Student: A lysine juts from a helix of the target, an OmpH family outer membrane protein from Oceanospirillaceae, with leucines on the turns either side. How does the 65-residue minibinder meet this site?

The target sequence is MNLKTILAMILAVCFSFNANAEKIAVLGVQQALLESDAAASFRSKLKSEFSKDEKKILDLEKQVKSAREKLAKNQGVVSADEFKQQSIQFQKLVAEYQRASKTALQKKMEREQAFLKEMKPLLDKVIRDLIKKKGYDLVINKQAVLFNKHALDITPEVVELLNKQ

The starting binder is QSFLDDNFALQHLLSDYEDSDGNQVRIYYYIEELDDGSFELVIQIILTDPDGDSYTEVIRIPLNQ

In silico complex, binder last:
């Protein structure tokens, strides 16, 4: 093997090392869903559905604060019987506030789970179709990524495809 | 097979602001149920620099402690 032949083989190997890199994408799956039109519509519907519950909870919060302030001002000032009655009223308001808040949270979580159940197959389909179309070799969830260049982020493309479903 | 596990939760935007260096800072959260039935608050921080490149940090806080 002469010098010219060795040099040609080295050059051929160098060109082979410059072959196409693996196609890698970063996807904010949670962000893609959150930014979709379906999620915006769901948030609007949820806000409308829970508006009365939220007004009630805000009113109860105000009553709890007022009752707490009344106890603080009247400690050692009013009779023991009056203070006890004010304490019972305070405890009753706190219990109602906690119950109303818990009930509203549980209903919201149920609505969110129903929404996710409907959206999961659409999101899975969109991601599969995009991977096949673009030929991605690896897609990394953004939660698992420390840093990525903007060009690797396919989150906006997934949002656009979700909105076409 | 789903890309989303059974514990996949709807994420919520907590904050969206520009810092003093011109980075866009977006903070998201959700509550995740773990396999043992316990819950974590998951906070995701995404910093996007002026070039559009991003840095991600995830903080997990156990609930009921």
């Amino acid at each position: 093997m002469n010098l010219k032949t060795i040099l040609a083989m080295i050059l051929a190997v160098c060109f082979s090392f410059n072959a196409n890199a693996e196609k890698i994408a970063v996807l904010g799956v949670q962000q893609a869903l959150l930014e979709s039109d379906a999620a915006a519509s769901f948030r609007s519907k949820l806000k409308s559905e829970f508006s009365k519950d939220e007004k009630k909870i805000l009113d109860l919060e105000k009553q709890v604060k007022s009752a707490r302030e009344k106890l603080a001002k009247n400690q050692g000032v009013v009779s023991a019987d009056e203070f006890k009655q004010q304490s019972i009223q305070f405890q009753k308001l706190v219990a109602e506030y906690q119950r109303a808040s818990k009930t509203a949270l549980q209903k919201k979580m149920e609505r969110e789970q129903a929404f996710l159940k409907e959206m999961k197959p659409l999101l899975d389909k969109v991601i599969r179709d995009l991977i096949k179309k673009k030929g991605y070799d690896l897609v990394i969830n953004k939660q698992a990524v420390l840093f990525n260049k903007h060009a690797l982020d396919i989150t906006p493309e997934v949002v656009e495809l979700l909105n076409k479903q | 097979q789903s890309f989303l596990d059974d514990n996949f939760a709807l994420q919520h935007l907590l904050s969206d602001y520009e810092d003093s260096d011109g980075n866009q800072v977006r903070i998201y959260y959700y509550i995740e149920e773990l396999d043992d039935g316990s819950f974590e608050l998951v906070i995701q921080i995404i910093l996007t620099d002026p070039d559009g490149d991003s840095y991600t940090e995830v903080i997990r806080i156990p609930l009921n402690q």

Tutor: All structures and changes in binding here are computed, not measured. That lysine is Lys120. The binder's opening loop lies against the helices around it, while the binder's last strand pairs with the target loop from Leu146 to Asn148.

Student: What does F3S/D6K/S54L do to the starting design?

Tutor: It is predicted to impair binding severely. Binder Phe3 rested on target Asp124, Ile127 and Arg128, and binder Ser54 hydrogen-bonded to target Lys142 and Asn148. No reliable complex emerges, so I can only infer that losing the ring and the hydroxyl is costly.

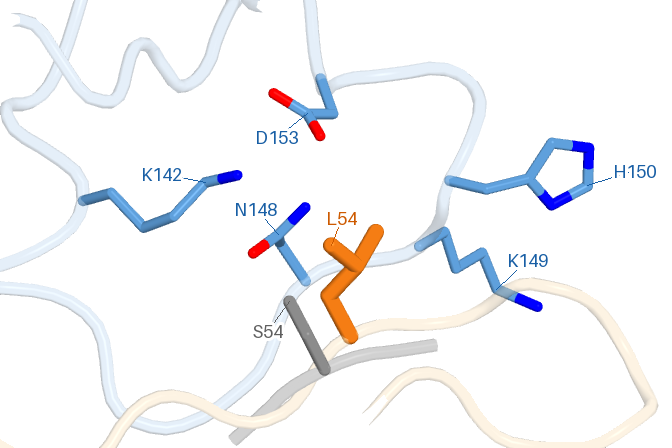
S54L near target Lys142 and Asn148, with the old side chain gray, the new one orange and target residues blue. Throughout, dashed lines are the polar contacts of just the one model drawn; the text goes by what most predictions agree on, which may be fewer bonds.

Student: And L4V/D6W/D53Q?

Tutor: This is expected to hurt badly, and the binder's placement becomes uncertain. Its Leu4 reached target Val29, Lys120 and Leu123, and its Asp53 formed a salt bridge with target Lys149. Valine's shorter reach and glutamine's lack of charge could both contribute.

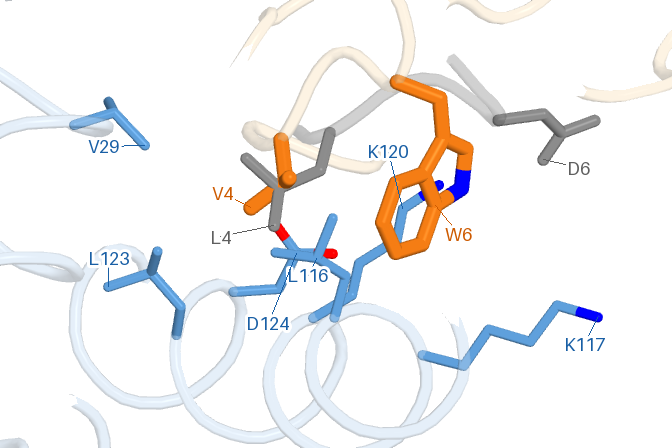
L4V and D6W near target Val29, Lys120 and Leu123.

Student: How about L13M/I46V/D53P?

Tutor: It is predicted to impair binding greatly, leaving no trustworthy structure. Proline removes the charge facing target Lys149 and may distort the binder strand, since it lacks a backbone NH. Valine also shortens binder Ile46, which lay against target Gln31 and Lys142.

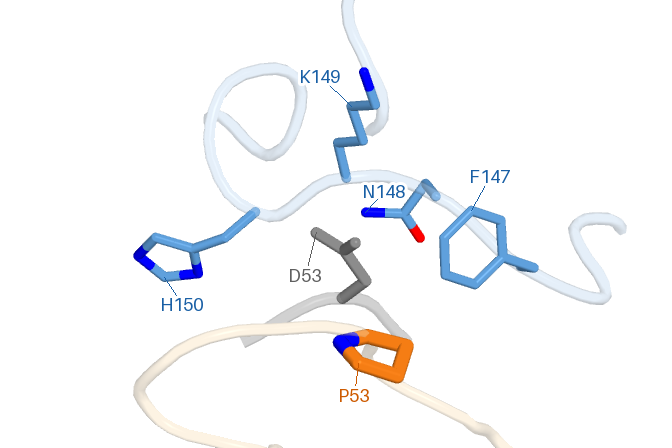
D53P beside target Phe147, Lys149 and His150.

Student: What happens with F8M/V42H/Q44R?

Tutor: Binding is expected to be badly hurt. Binder Phe8 nestled among target Val29, Gln30, Leu33, Leu116 and Lys120, and binder Gln44 hydrogen-bonded to target Gln31 and Gln143. Flexible methionine and long arginine may fit these places poorly, though the new complex is too uncertain to tell.

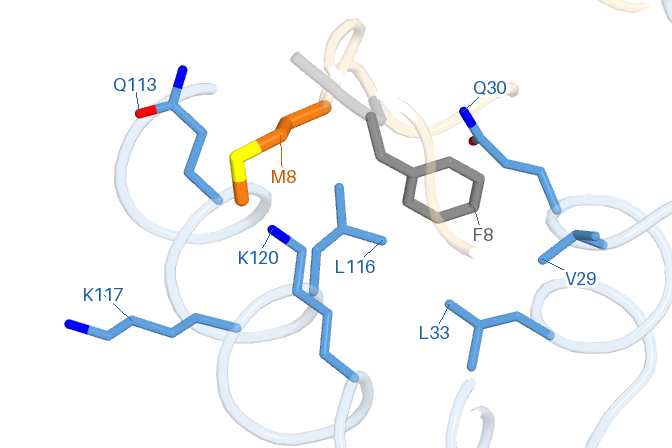
F8M among target Val29, Leu33 and Leu116.

Student: And L10W/I46D/G52F?

Tutor: These are predicted to impair binding sharply, with no dependable placement. Binder Leu10 occupied a largely hydrophobic pocket of target Leu33, Phe42, Glu112, Phe115 and Leu116. Tryptophan might crowd it, and aspartate gives up the nonpolar surface of binder Ile46.

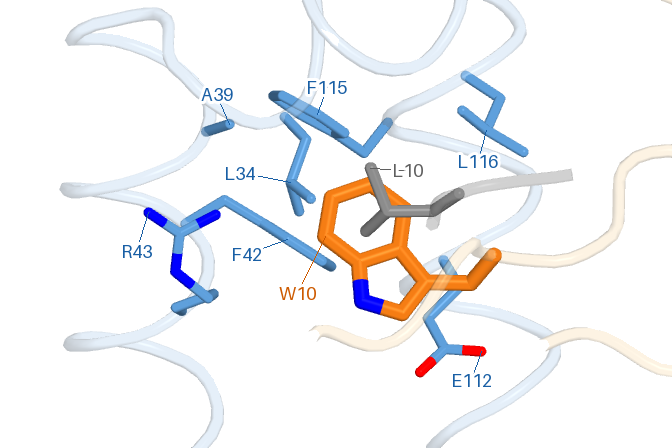
L10W near target Phe42, Phe115 and Leu116.

Student: What about L4Y/Q11M/Q44E?

Tutor: This design is predicted to improve binding and becomes the current lead. Binder Tyr4 keeps leucine's contacts and adds hydrogen bonds to target Asp124 and the Lys120 backbone, plausibly suiting a greasy patch with a polar rim. Binder Met11 trades a hydrogen bond to target Gln31 for packing, while binder Glu44 still bonds to target Gln31 and Gln143. The credit cannot be divided among them.

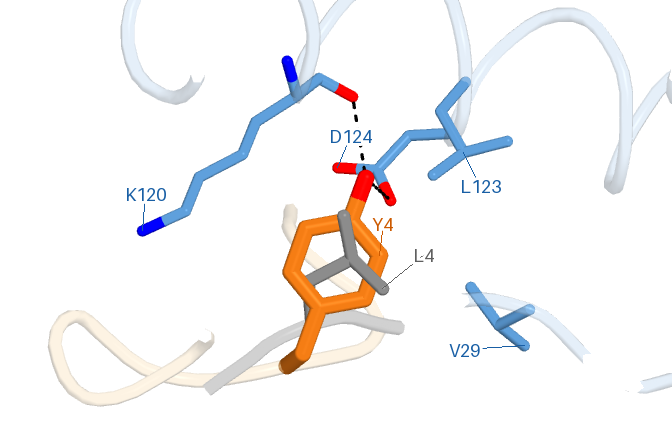
L4Y with target Val29, Lys120, Leu123 and Asp124.

Student: How does L10Q/E44K/I46L fare on that lead?

Tutor: It is expected to hurt greatly, and no convincing complex forms. Glutamine would bring a polar amide into the hydrophobic pocket, and lysine's side chain cannot accept hydrogen bonds from target Gln31 and Gln143 as glutamate's can. Either might be responsible.

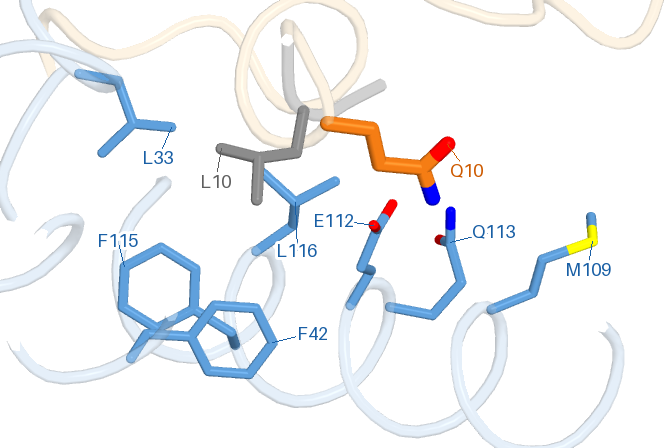
L10Q laid onto the earlier design's pose, near target Leu33, Phe42 and Phe115.

Student: And A9S/L10F/Y30N?

Tutor: Together they are predicted to impair binding heavily. Binder Phe10 still fills the pocket, but binder Ser9 lacks alanine's backbone hydrogen bond to target Gln30. Binder Asn30 bonds to target Glu112, abandoning tyrosine's contacts with target Gln30 and Gln143. Contacts with target Gln31 also vanish, suggesting a loosened hold on this glutamine cluster.

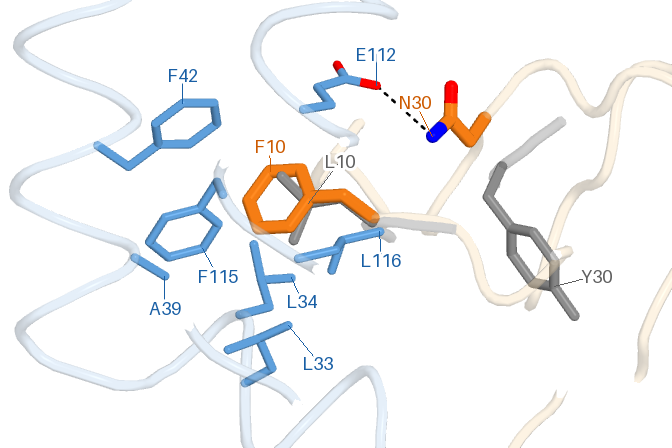
L10F and Y30N with target Phe42, Glu112 and Phe115.

Student: What of D5R/A9G/V42I?

Tutor: That is expected to hurt a great deal. Binder positions 5 and 9 lose their backbone hydrogen bonds to target Lys120 and Gln30, and binder Tyr4 lets go of target Asp124. Arginine near the target's lysine may unsettle the loop. Binder position 42 only grazes the target either way.

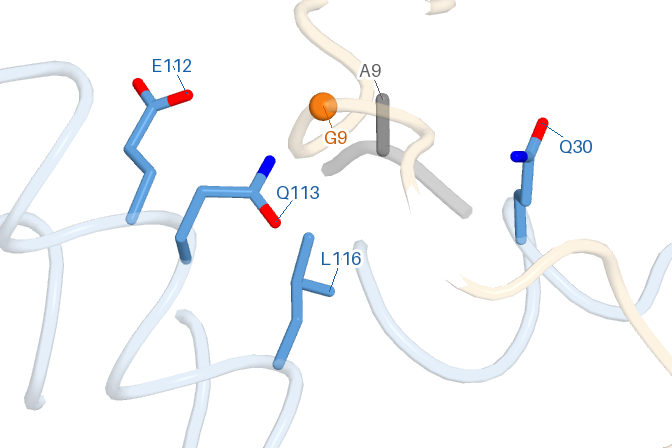
A9G near target Gln30, Gln113 and Leu116.

Student: And A9G/L10F/Y55W?

Tutor: This combination is expected to help, and it becomes the current lead. Binder Phe10 touches target Leu34 instead of Leu33 and sits against Phe42 and Phe115, natural partners for a ring. Binder Trp55 reaches target Leu146 as well as Phe147. Binder Gly9 loses the bond to target Gln30, while binder Tyr4 leaves target Asp124 for Gln30, Leu33 and Leu116. A9G and L10F each appeared in a losing design, so the accompanying substitutions evidently matter.

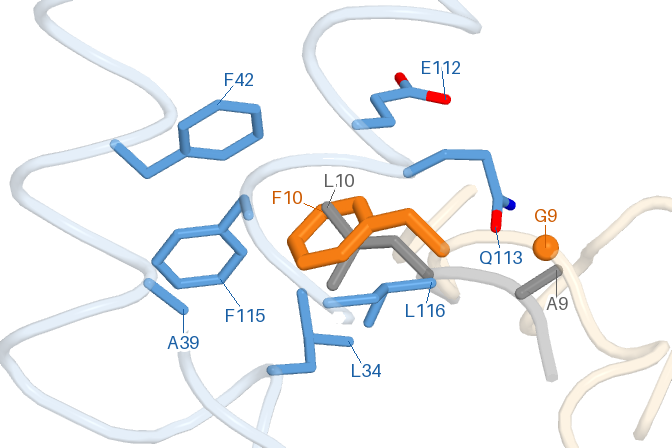
L10F and A9G with target Leu34, Phe42, Phe115 and Leu116.

Student: What does S15D/E33K/S38T do?

Tutor: It is predicted to improve binding, so all three join the current lead. None of these binder positions touches the target steadily before or after, and the contacts don't explain the gain.

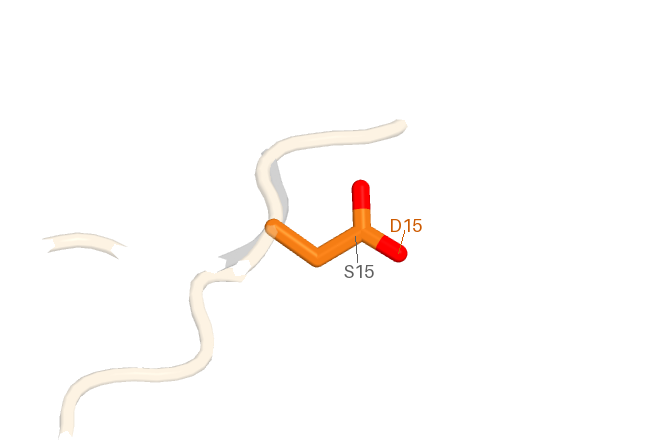
S15D, with no target residue near enough to draw.

Student: How about Y4M/F10D/M11A?

Tutor: Binding is predicted to be severely impaired. Binder Asp10 replaces the ring's packing with a negative charge near target Glu112, a likely repulsion. Binder Met4 loses target Gln30 and Leu116, and binder Ala11 retains only target Leu34.

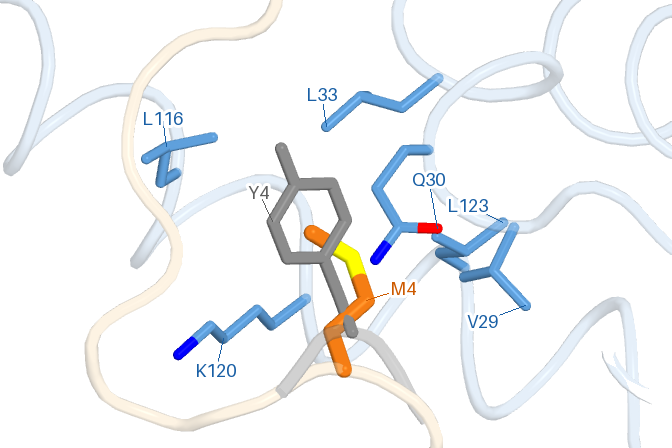
Y4M among target Val29, Leu33, Lys120 and Leu123.

Student: And S2D/W55Y/E57R?

Tutor: These are expected to hurt substantially. Binder Ser2 leaned on target Lys120 and hydrogen-bonded to Asp124; aspartate does neither, perhaps repelled by that carboxylate. Binder Phe3 loses its backbone bond there too. Binder Tyr55 still meets target Phe147, and binder position 57 stays uninvolved.

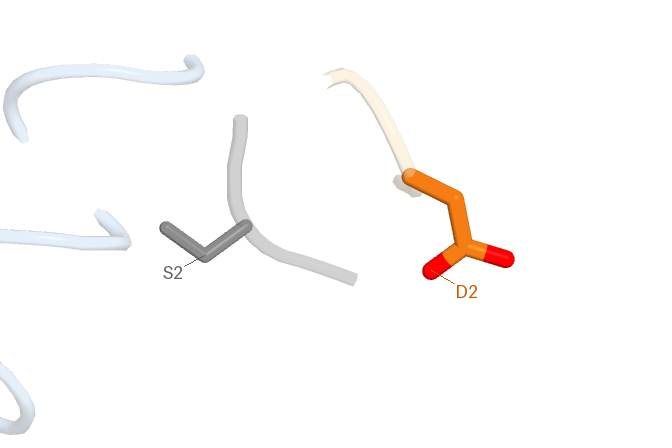
S2D, with the old binder laid onto the new pose and no target residue near enough to draw.

Student: What comes of D6N/V42F/T56M?

Tutor: The design is predicted to impair binding strongly. In the current lead, binder Asp6 forms a salt bridge with target Lys120, which neutral asparagine cannot keep. Binder Phe42 finds no steady partner. Binder Met56 preserves the backbone pairing with target Leu146 and adds packing on Lys142, apparently too little to compensate.

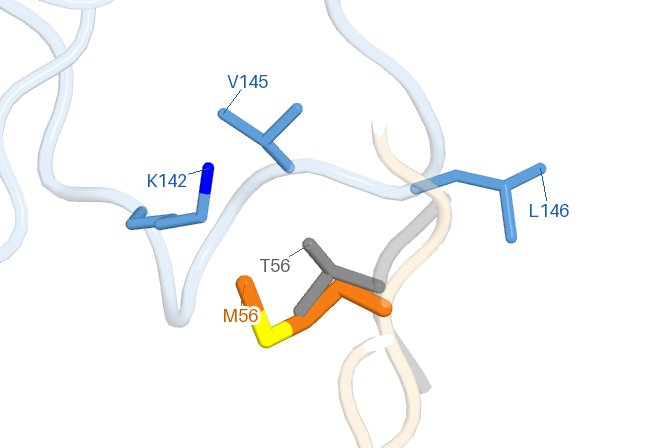
T56M beside target Lys142, Val145 and Leu146.

Student: And Y4F/N7D/W55Y?

Tutor: This is expected to hurt, though less drastically. Binder Phe4 keeps target Val29 but leaves tyrosine's other partners for Asp124 and Ile127, so the hydroxyl may help position the ring. Binder Asp7 makes no lasting contact and binder Tyr55 keeps target Phe147, but neither can be ruled out.

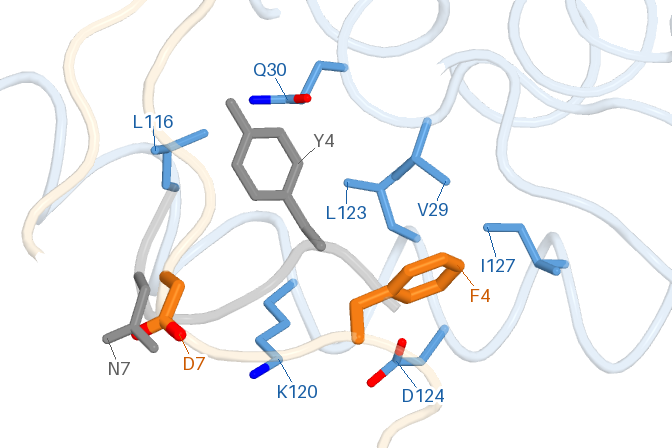
Y4F and N7D with target Val29, Asp124 and Ile127.

Student: What about S2T/G9S/M11L?

Tutor: It is predicted to impair binding markedly. Binder Leu11 keeps methionine's partners, and binder Ser9 gains a backbone bond to target Gln30. However, binder Thr2 loses target Lys120 and Asp124, and binder Tyr4 slips off target Gln30, Leu33 and Leu116. Even conservative substitutions seem able to shift this loop.

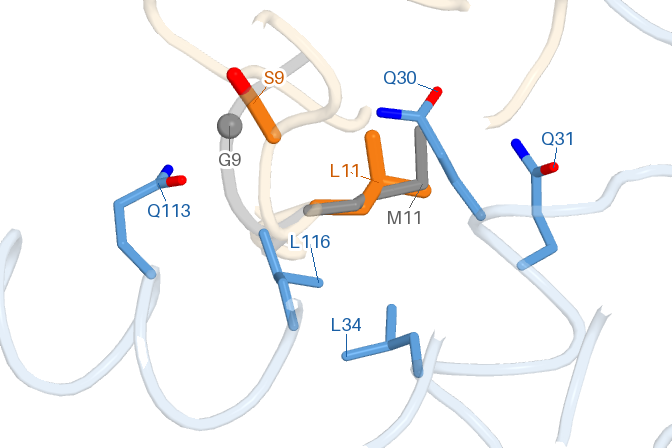
M11L and G9S near target Gln30, Gln31 and Leu34.

Student: And I46M/D53Y/T56D?

Tutor: Expect this to hurt predicted binding greatly. Binder Tyr53 still lies against target Phe147 and Lys149, but loses aspartate's salt bridge to Lys149 and its bond to the His150 backbone, a plausible cause. Binder Met46 and Asp56 preserve their contacts, although elsewhere binder Phe10 loses target Leu34 and Phe42.

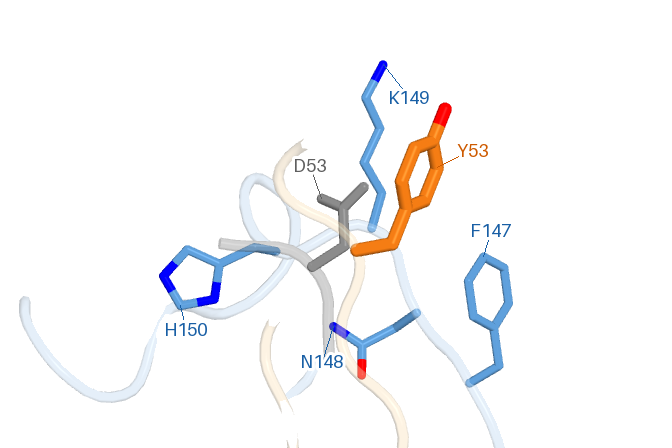
D53Y beside target Phe147, Lys149 and His150.

Student: Which design comes out best overall?

Tutor: The one carrying L4Y/A9G/L10F/Q11M/S15D/E33K/S38T/Q44E/Y55W, which is predicted to improve binding greatly over the start.

Its sequence is QSFYDDNFGFMHLLDDYEDSDGNQVRIYYYIEKLDDGTFELVIEIILTDPDGDSWTEVIRIPLNQ

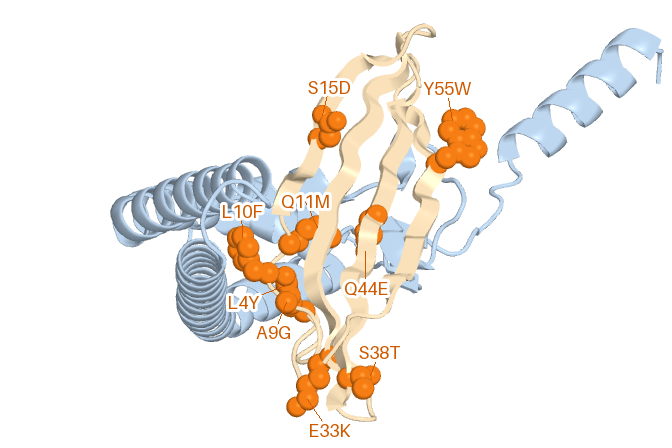
The final complex, with the target pale blue, the binder pale orange and side chains that differ from the start as orange spheres.

Student: So what does this target want from a binder?

Tutor: Because substitutions came in groups, each preference is an inference. Against the helices, the predictions favor aromatic binder residues: Phe3 on target Ile127, Tyr4 among target Val29, Leu33 and Leu123, Phe8 on target Gln30, and Phe10 beside target Phe42 and Phe115. At the rim, they favor binder Ser2 bonding to target Asp124 and binder Asp6 pairing with target Lys120.

The target's Gln30, Gln31 and Gln143 appear to suit packing from binder Met11 and Ile46 and hydrogen bonds from binder Tyr30 and Glu44. Along the target loop, the predictions favor backbone pairing through binder Ser54 and Thr56, an acid at binder position 53 for target Lys149, and a ring at binder position 55 for target Phe147.

They disfavor polar or charged side chains at binder position 10, positive ones at 44, smaller ones at 3, 4 or 30, replacing binder Ser2, and giving up the salt bridges to the target's lysines.